Mutating a nanobody against a sunflower serine/threonine protein kinase

The target was a non-specific serine/threonine protein kinase from Helianthus annuus, possibly a single domain of it: MCKMGKMKKLLMIQNNFTGGLPENYASCTSLIRLRVKNNSLSGRVPFGIWSLPNLGITDLEMNQFEGQVGRNIGEAKSLAHLFLANNRFSGELPMEISNASSMVEIRLTSNLFSGEIPVILVA

The starting nanobody, numbered sequentially along the chain, was: QVQLQESGGGSVQAGGSLRLSCVASGSNLGILRVDWYRQAPGKQRELVAGIFSGRPPRYGDFVKGRFTISRDNAKNTVYLQMDSLKPEDTAVYYCAALIMTNPARARLYWGHGTQVTVSS

The predicted pose of the binder on its target:
Amino acid sequence: MCKMGKMKKLLMIQNNFTGGLPENYASCTSLIRLRVKNNSLSGRVPFGIWSLPNLGITDLEMNQFEGQVGRNIGEAKSLAHLFLANNRFSGELPMEISNASSMVEIRLTSNLFSGEIPVILVA
Amino acid sequence: QVQLQESGGGSVQAGGSLRLSCVASGSNLGILRVDWYRQAPGKQRELVAGIFSGRPPRYGDFVKGRFTISRDNAKNTVYLQMDSLKPEDTAVYYCAALIMTNPARARLYWGHGTQVTVSS
């Protein structure tokens, strides 16, 4: 699927795709955008996807993904938009999410997350 | 409405010090990250410092130990202590914060900026 390490965009919005994200996407370091919103995808997100170095948009919204956000998300140097709403993600957000220094927008609504959000200040 | 307010800017002689403050206002805010940026006329905005949960602060290469970012949870304030100031530090300084403003949603907010002027 990641043809010769050249794939930059994976856009599969509002389709009838099912099953999980292929494990080999976790090594697609050329990927800049991953947008699979509004499908019937399920299973756990391959761990390496959370830390892809050039990925700026991770849009998994409106699927049936499960499991936790990986602690390696703190290594995601380009990640600006993390859209996870309307899935079955669970557990606590890792504190490392604050280390994703390019982050400008996060959406987590309608999931099974628990615990405290790892903030540095509460106002 | 969420608002970020910088303060503490002003004019100083080279070698002097200033302490900038960044305060977020609003209710039920969770602040995930705070950065300081600066922009001089005709130049691109550049990172000065950033403060995180669970990691040491980061600094732009030009800082070279002269600036320190810190926080005071009792006052809900992030500070930038700027020592050994040089004319090259003259710029508008901005704070930016990644803020959780309603359940499970965060966005980046910017302050309006505070002028720092360093004369030789």

All structures and binding effects described here were computed, and none was measured.

The first mutant combined R33I in CDR1 with L98S in CDR3 and was predicted to be strongly deleterious. In the parent, R33 hydrogen-bonded to the backbone of target A100 and M103 and rested against S101, while binder L98 lay on target M103 and V104. The mutant could not be placed reliably on the target. An isoleucine side chain cannot donate hydrogen bonds and serine offers little hydrophobic surface, so either loss could have been responsible.

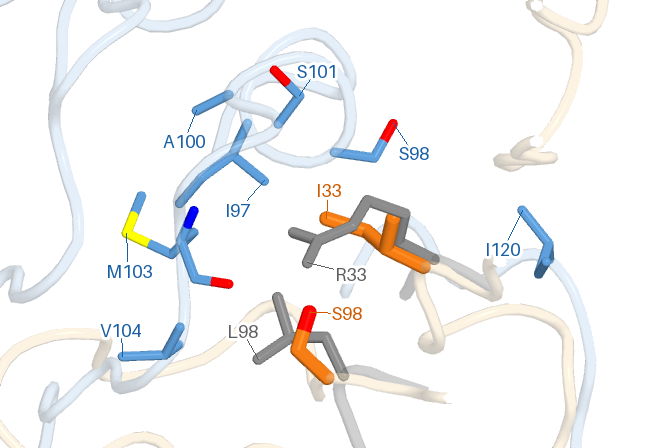
R33I and L98S overlaid on the parent's pose, with old side chains in gray, new ones in orange and target residues, including A100, S101, M103 and V104, in blue. These views use one predicted model apiece and draw its polar contacts as dashes; the description keeps to bonds found in a majority of the models.

S53I in CDR2, together with R105Y in CDR3, outperformed the parent in silico. Serine 53 had offered only a backbone hydrogen bond to target S98. Isoleucine kept it and packed against target M95, S98, P118, V119 and I120, a largely hydrophobic patch suited to a branched aliphatic side chain. Binder R105 had formed a salt bridge with target E105, but close to the like charge of target R107. Tyrosine hydrogen-bonded to that glutamate and lay against both residues, presumably without the repulsion. The backbone of binder L32 also gained a hydrogen bond to target S98. The two mutations could not be credited separately, and both went into the new parent.

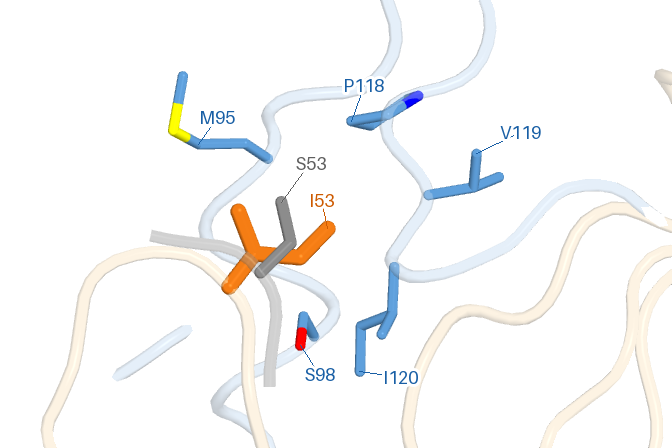
S53I with target M95, S98, P118, V119 and I120.

L32A in CDR1 was computed to be highly unfavorable. The leucine's backbone hydrogen bond to target S98 should have been available to alanine too, yet no dependable binding mode emerged. The side chain therefore seemed to matter, perhaps by shaping the loop or covering the hydrophobic target surface nearby.

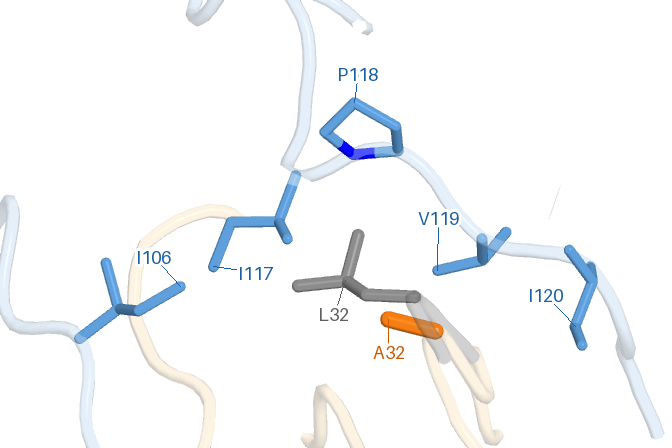
L32A with target I106 and I117 through I120.

The CDR3 mutation R107Y was predicted to be neutral. The arginine only grazed target V104 and E105, whereas tyrosine settled against E105, and binder A104 lost its packing with target L108. These small changes may have offset each other, and the parent was retained.

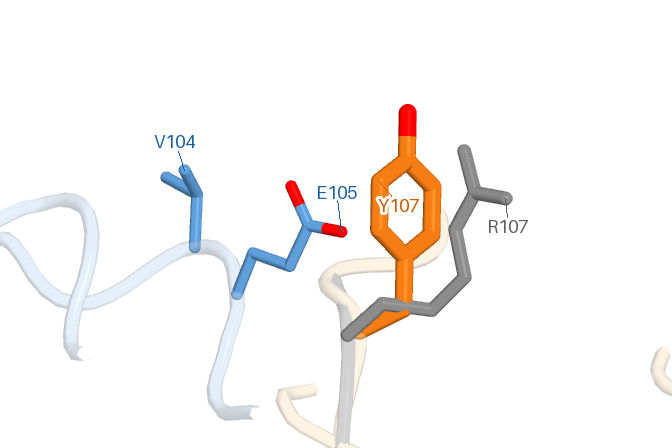
Binder R107Y with target V104 and E105.

Pairing A104L with Y105E in CDR3 made no appreciable difference in silico. Leucine preserved the main-chain hydrogen bond and packing with target L108, and touched target I117 in place of T109. The new glutamate gave up the tyrosine's contacts with target E105 and lay against target R107 and T109, while binder R107 picked up a salt bridge to target E105. The loop appeared to have traded one set of contacts for another, and neither mutation was kept.

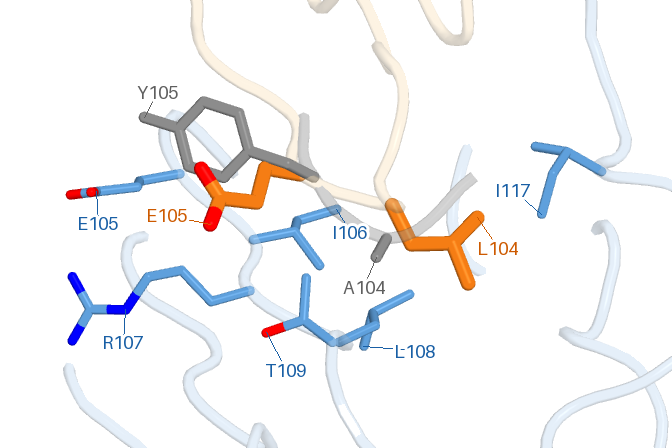
A104L and Y105E with target E105 through T109 and I117.

With S27G in CDR1, the design underperformed by a wide margin in silico. The contacts did not explain this: serine and glycine both just brushed target A123, and binder R33 even gained a hydrogen bond to the backbone of target S101. Glycine may have made the loop too flexible.

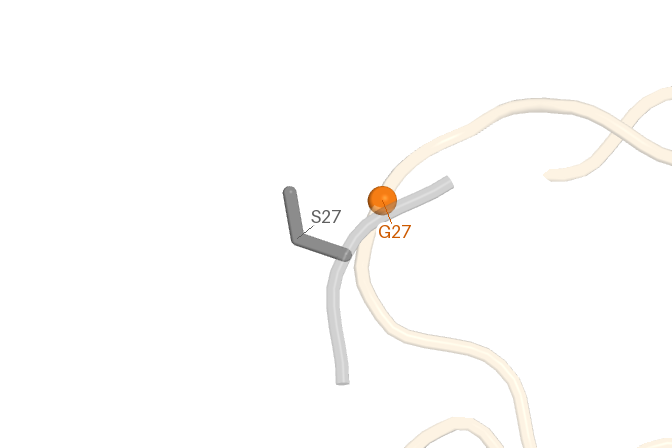
S27G, with no target residue near enough to be drawn.

The mutant carrying I31T in CDR1 and L108H in CDR3 was predicted to be severely deleterious. In the parent, I31 made main-chain hydrogen bonds with target I120 and L121 and leaned on L121, and binder L108 paired with and packed against target V104. The mutant gave no trustworthy complex. Both mutations put polar groups at hydrophobic contacts, a plausible cause, though their shares could not be separated.

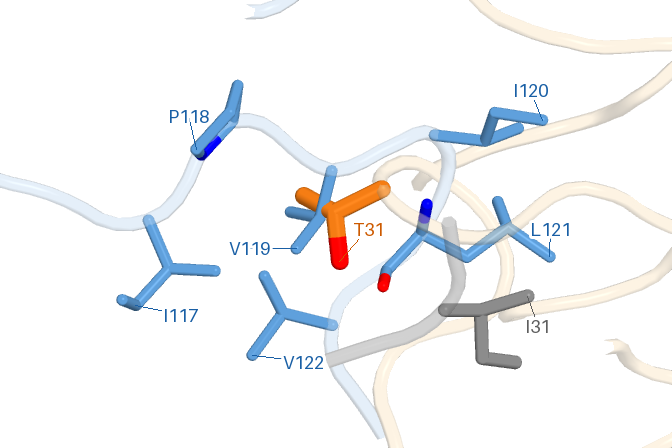
I31T overlaid on the parent's pose, with target I117 through V122.

I31L, combined with R55S in CDR2, was computed to be very unfavorable. Binder R55 had rested on target N99, near the like charge of target K77, and any relief from removing that charge was not enough to yield a reliable pose. Leucine is as hydrophobic as isoleucine but lacks the beta branch that favors an extended backbone, which might have weakened the pairing with target I120 and L121. Losing the arginine's packing could also have contributed.

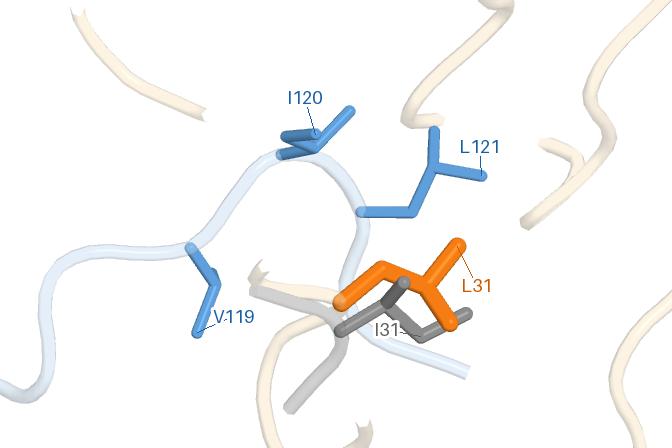
I31L overlaid on the parent's pose, with target V119, I120 and L121.

I31P with I53L greatly underperformed the parent in silico. Again the nanobody's position on the target was left uncertain. Proline has no amide hydrogen and restricts the backbone, so it probably disrupted the pairing with target I120 and L121. Leucine might also have fitted the patch around target M95 less well, but it was not tested alone.

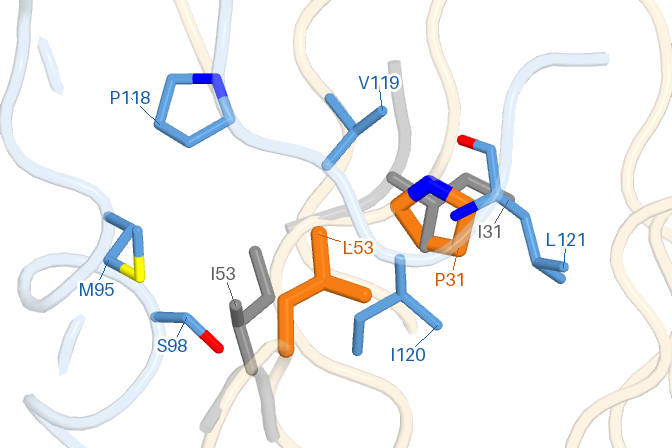
I53L and I31P overlaid on the parent's pose, with target M95, S98 and P118 through L121.

For A104S plus R107D, the predicted effect was neutral. Serine maintained the main-chain bond to target L108 and the contact with T109, but no longer packed against that leucine. Aspartate made only glancing contact with target V104, remaining as peripheral as the arginine it replaced. The parent stayed as it was.

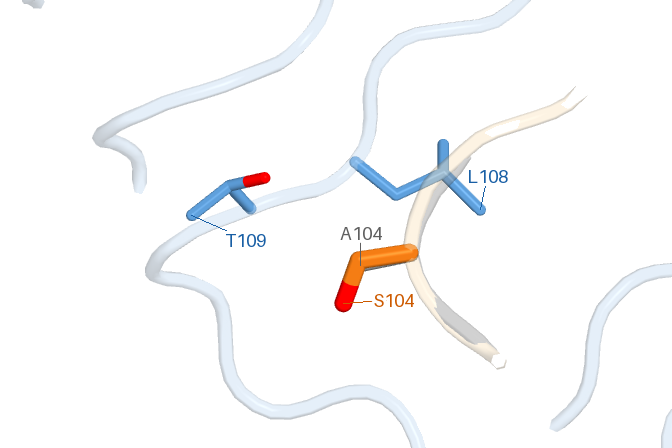
A104S with target L108 and T109.

R107W in the binder was computed to be unfavorable. Tryptophan lay against target E105, and binder F52 lost its contact with target N99. Since tyrosine had made the same contact with the glutamate at no predicted cost, the trouble may have been the indole's greater bulk, rather than the loss of charge.

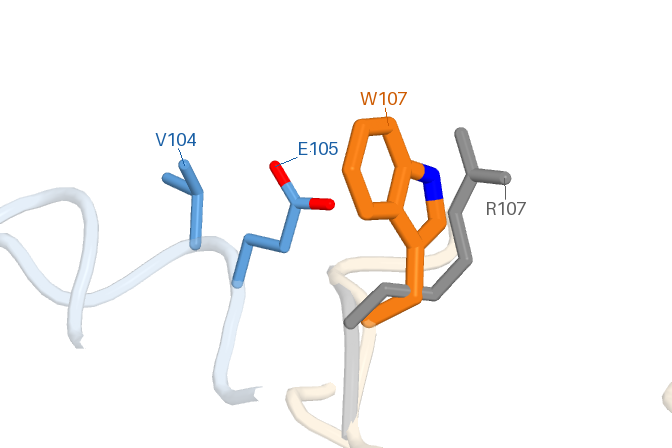
Binder R107W with target V104 and E105.

The binder mutation L108F was predicted to be strongly deleterious. Phenylalanine retained both the main-chain hydrogen bond and the packing with target V104, so the contacts offered no explanation. A broad, rigid ring may have fitted this site less comfortably than an aliphatic chain.

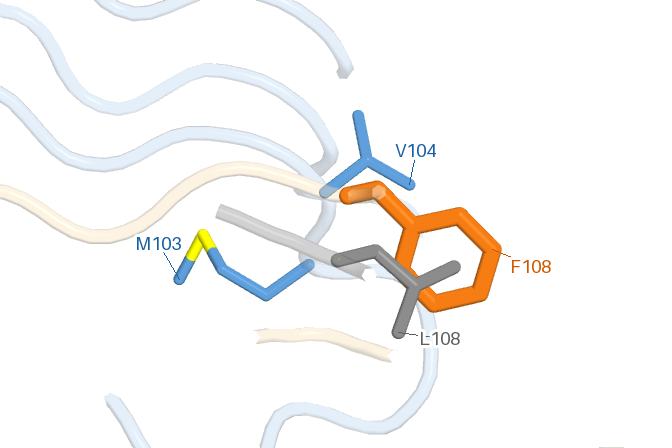
Binder L108F with target M103 and V104.

V34L in CDR1, together with L108M, performed on a par with the parent in silico. Position 34 stayed at the fringe of target I120, methionine reproduced the leucine's contacts with target V104, and binder framework residue N73 gained a hydrogen bond to the backbone of target I120. This suggested that a flexible hydrophobic chain was acceptable at binder position 108, although neither mutation was carried forward.

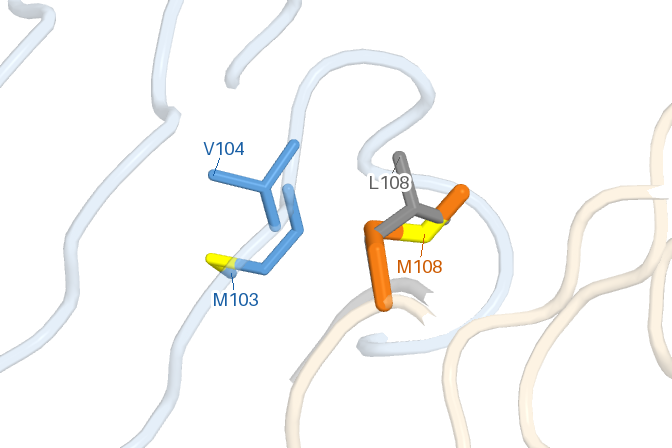
Binder L108M with target M103 and V104.

L32K was computed to be highly unfavorable. As with alanine, no convincing complex was obtained, even though lysine could in principle make the same backbone bond to target S98. Length alone apparently could not replace leucine, and a charge would be costly to bury beside target I106, I117 and V119.

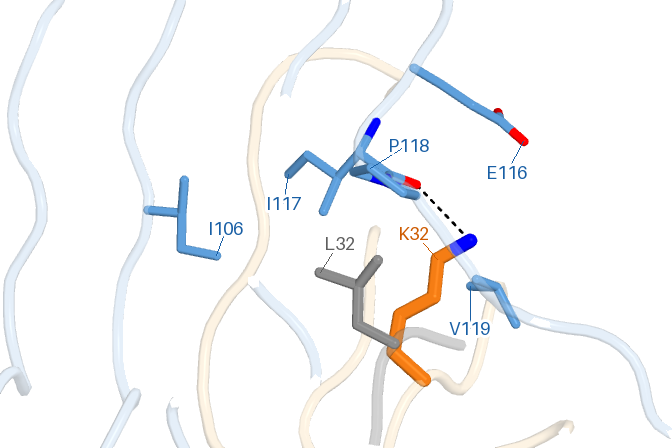
L32K with target I106 and E116 through V119.

A104S on its own outperformed the parent in silico and was carried forward. Serine kept the alanine's main-chain bond to target L108 and its packing against target L108 and T109. The only new contact was elsewhere, a hydrogen bond from binder R33 to the backbone of target S101. That bond had also appeared with S27G, so it did not readily account for the gain. In the earlier pairing, R107D may have masked the benefit, perhaps by placing a negative charge near target E105.

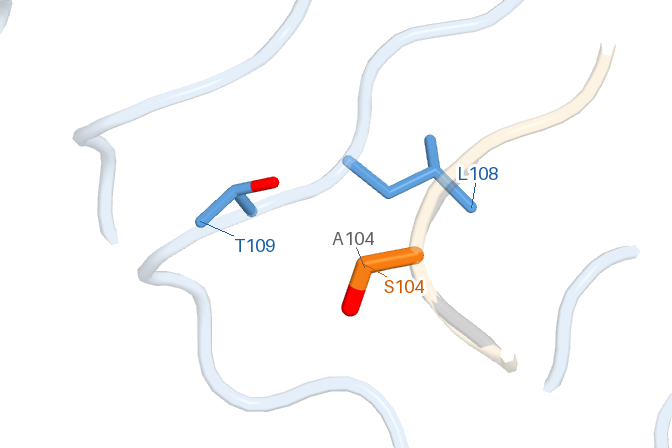
A104S beside target L108 and T109.

N28H in CDR1 and F52L in CDR2 were together predicted to be beneficial. Histidine packed against target A123, which asparagine had scarcely reached. Leucine kept only target N99 of the phenylalanine's partners, letting go of S98 and S101. Their neighbors adjusted as well: binder L32 gained packing with target P118 and V119, the backbone bond of binder I53 moved from target S98 to N99, and binder L29 lost its main-chain bond and packing with target A123. Closer seating of L32 may have outweighed the losses, but neither mutation was isolated. This mutant became the parent.

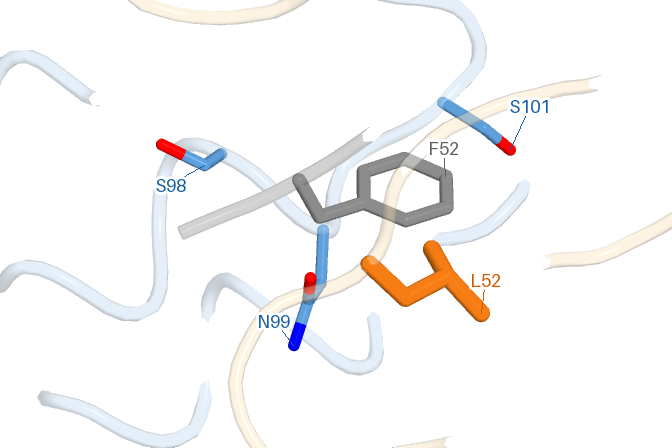
F52L with target S98, N99 and S101.

L32Y with Y105K underperformed that parent heavily in silico. Tyrosine 32 reached target I97, I106 and I117 in addition to P118 and V119, but lost the backbone bond to target S98. Lysine 105 formed a salt bridge with target E105 while giving up the ring's packing against target E105 and R107. The larger residue at 32 may have displaced CDR1, or a positive charge may again have been unwelcome near target R107.

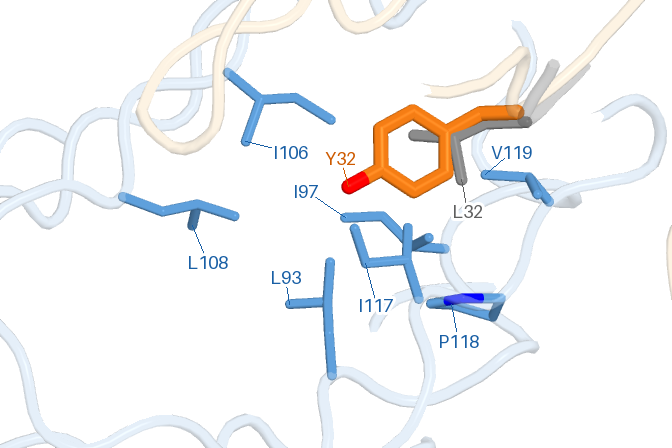
L32Y with target residues including I97, I106, I117, P118 and V119.

The best design overall carried N28H, F52L, S53I, A104S and R105Y. It far outperformed the starting nanobody in silico, and its interface was predicted with confidence.

Its sequence was: QVQLQESGGGSVQAGGSLRLSCVASGSHLGILRVDWYRQAPGKQRELVAGILIGRPPRYGDFVKGRFTISRDNAKNTVYLQMDSLKPEDTAVYYCAALIMTNPSYARLYWGHGTQVTVSS

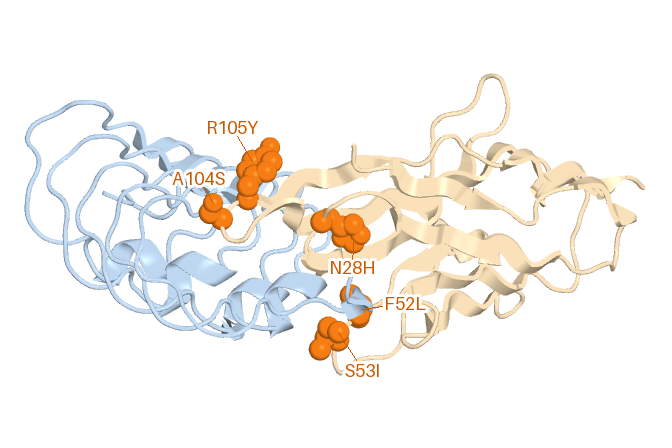
The whole final complex, with the target in pale blue, the binder in pale orange and side chains that differ from the start as orange spheres.

Taken together, the predictions favored a binder that paired its backbone with two stretches of the target. In CDR3, S104, A106 and L108 bonded to target L108, I106 and V104, respectively, and in CDR1, I31 bonded to target I120 and L121. Binder R33 and R71 added hydrogen bonds to the target's backbone, while binder L98 and M100 covered hydrophobic surface, though none of these four was tested alone.

Around that pairing, the favored binder side chains were largely aliphatic: leucine at 32 against target P118 and V119, isoleucine at 53 against target M95 and I120, and leucine or possibly methionine at 108. Isoleucine looked worth keeping at 31, although every replacement came with a second mutation. Serine was preferred to alanine at 104. Tyrosine at 105, spanning the target's E105 and R107, was favored as part of a pair, as were isoleucine at 53, histidine at 28 and leucine at 52. The predictions argued against glycine at binder position 27, a small or positively charged residue at 32, tryptophan at 107 and phenylalanine at 108. Less directly, they disfavored proline at 31, tyrosine at 32, and polar replacements at 31, 98 or 108.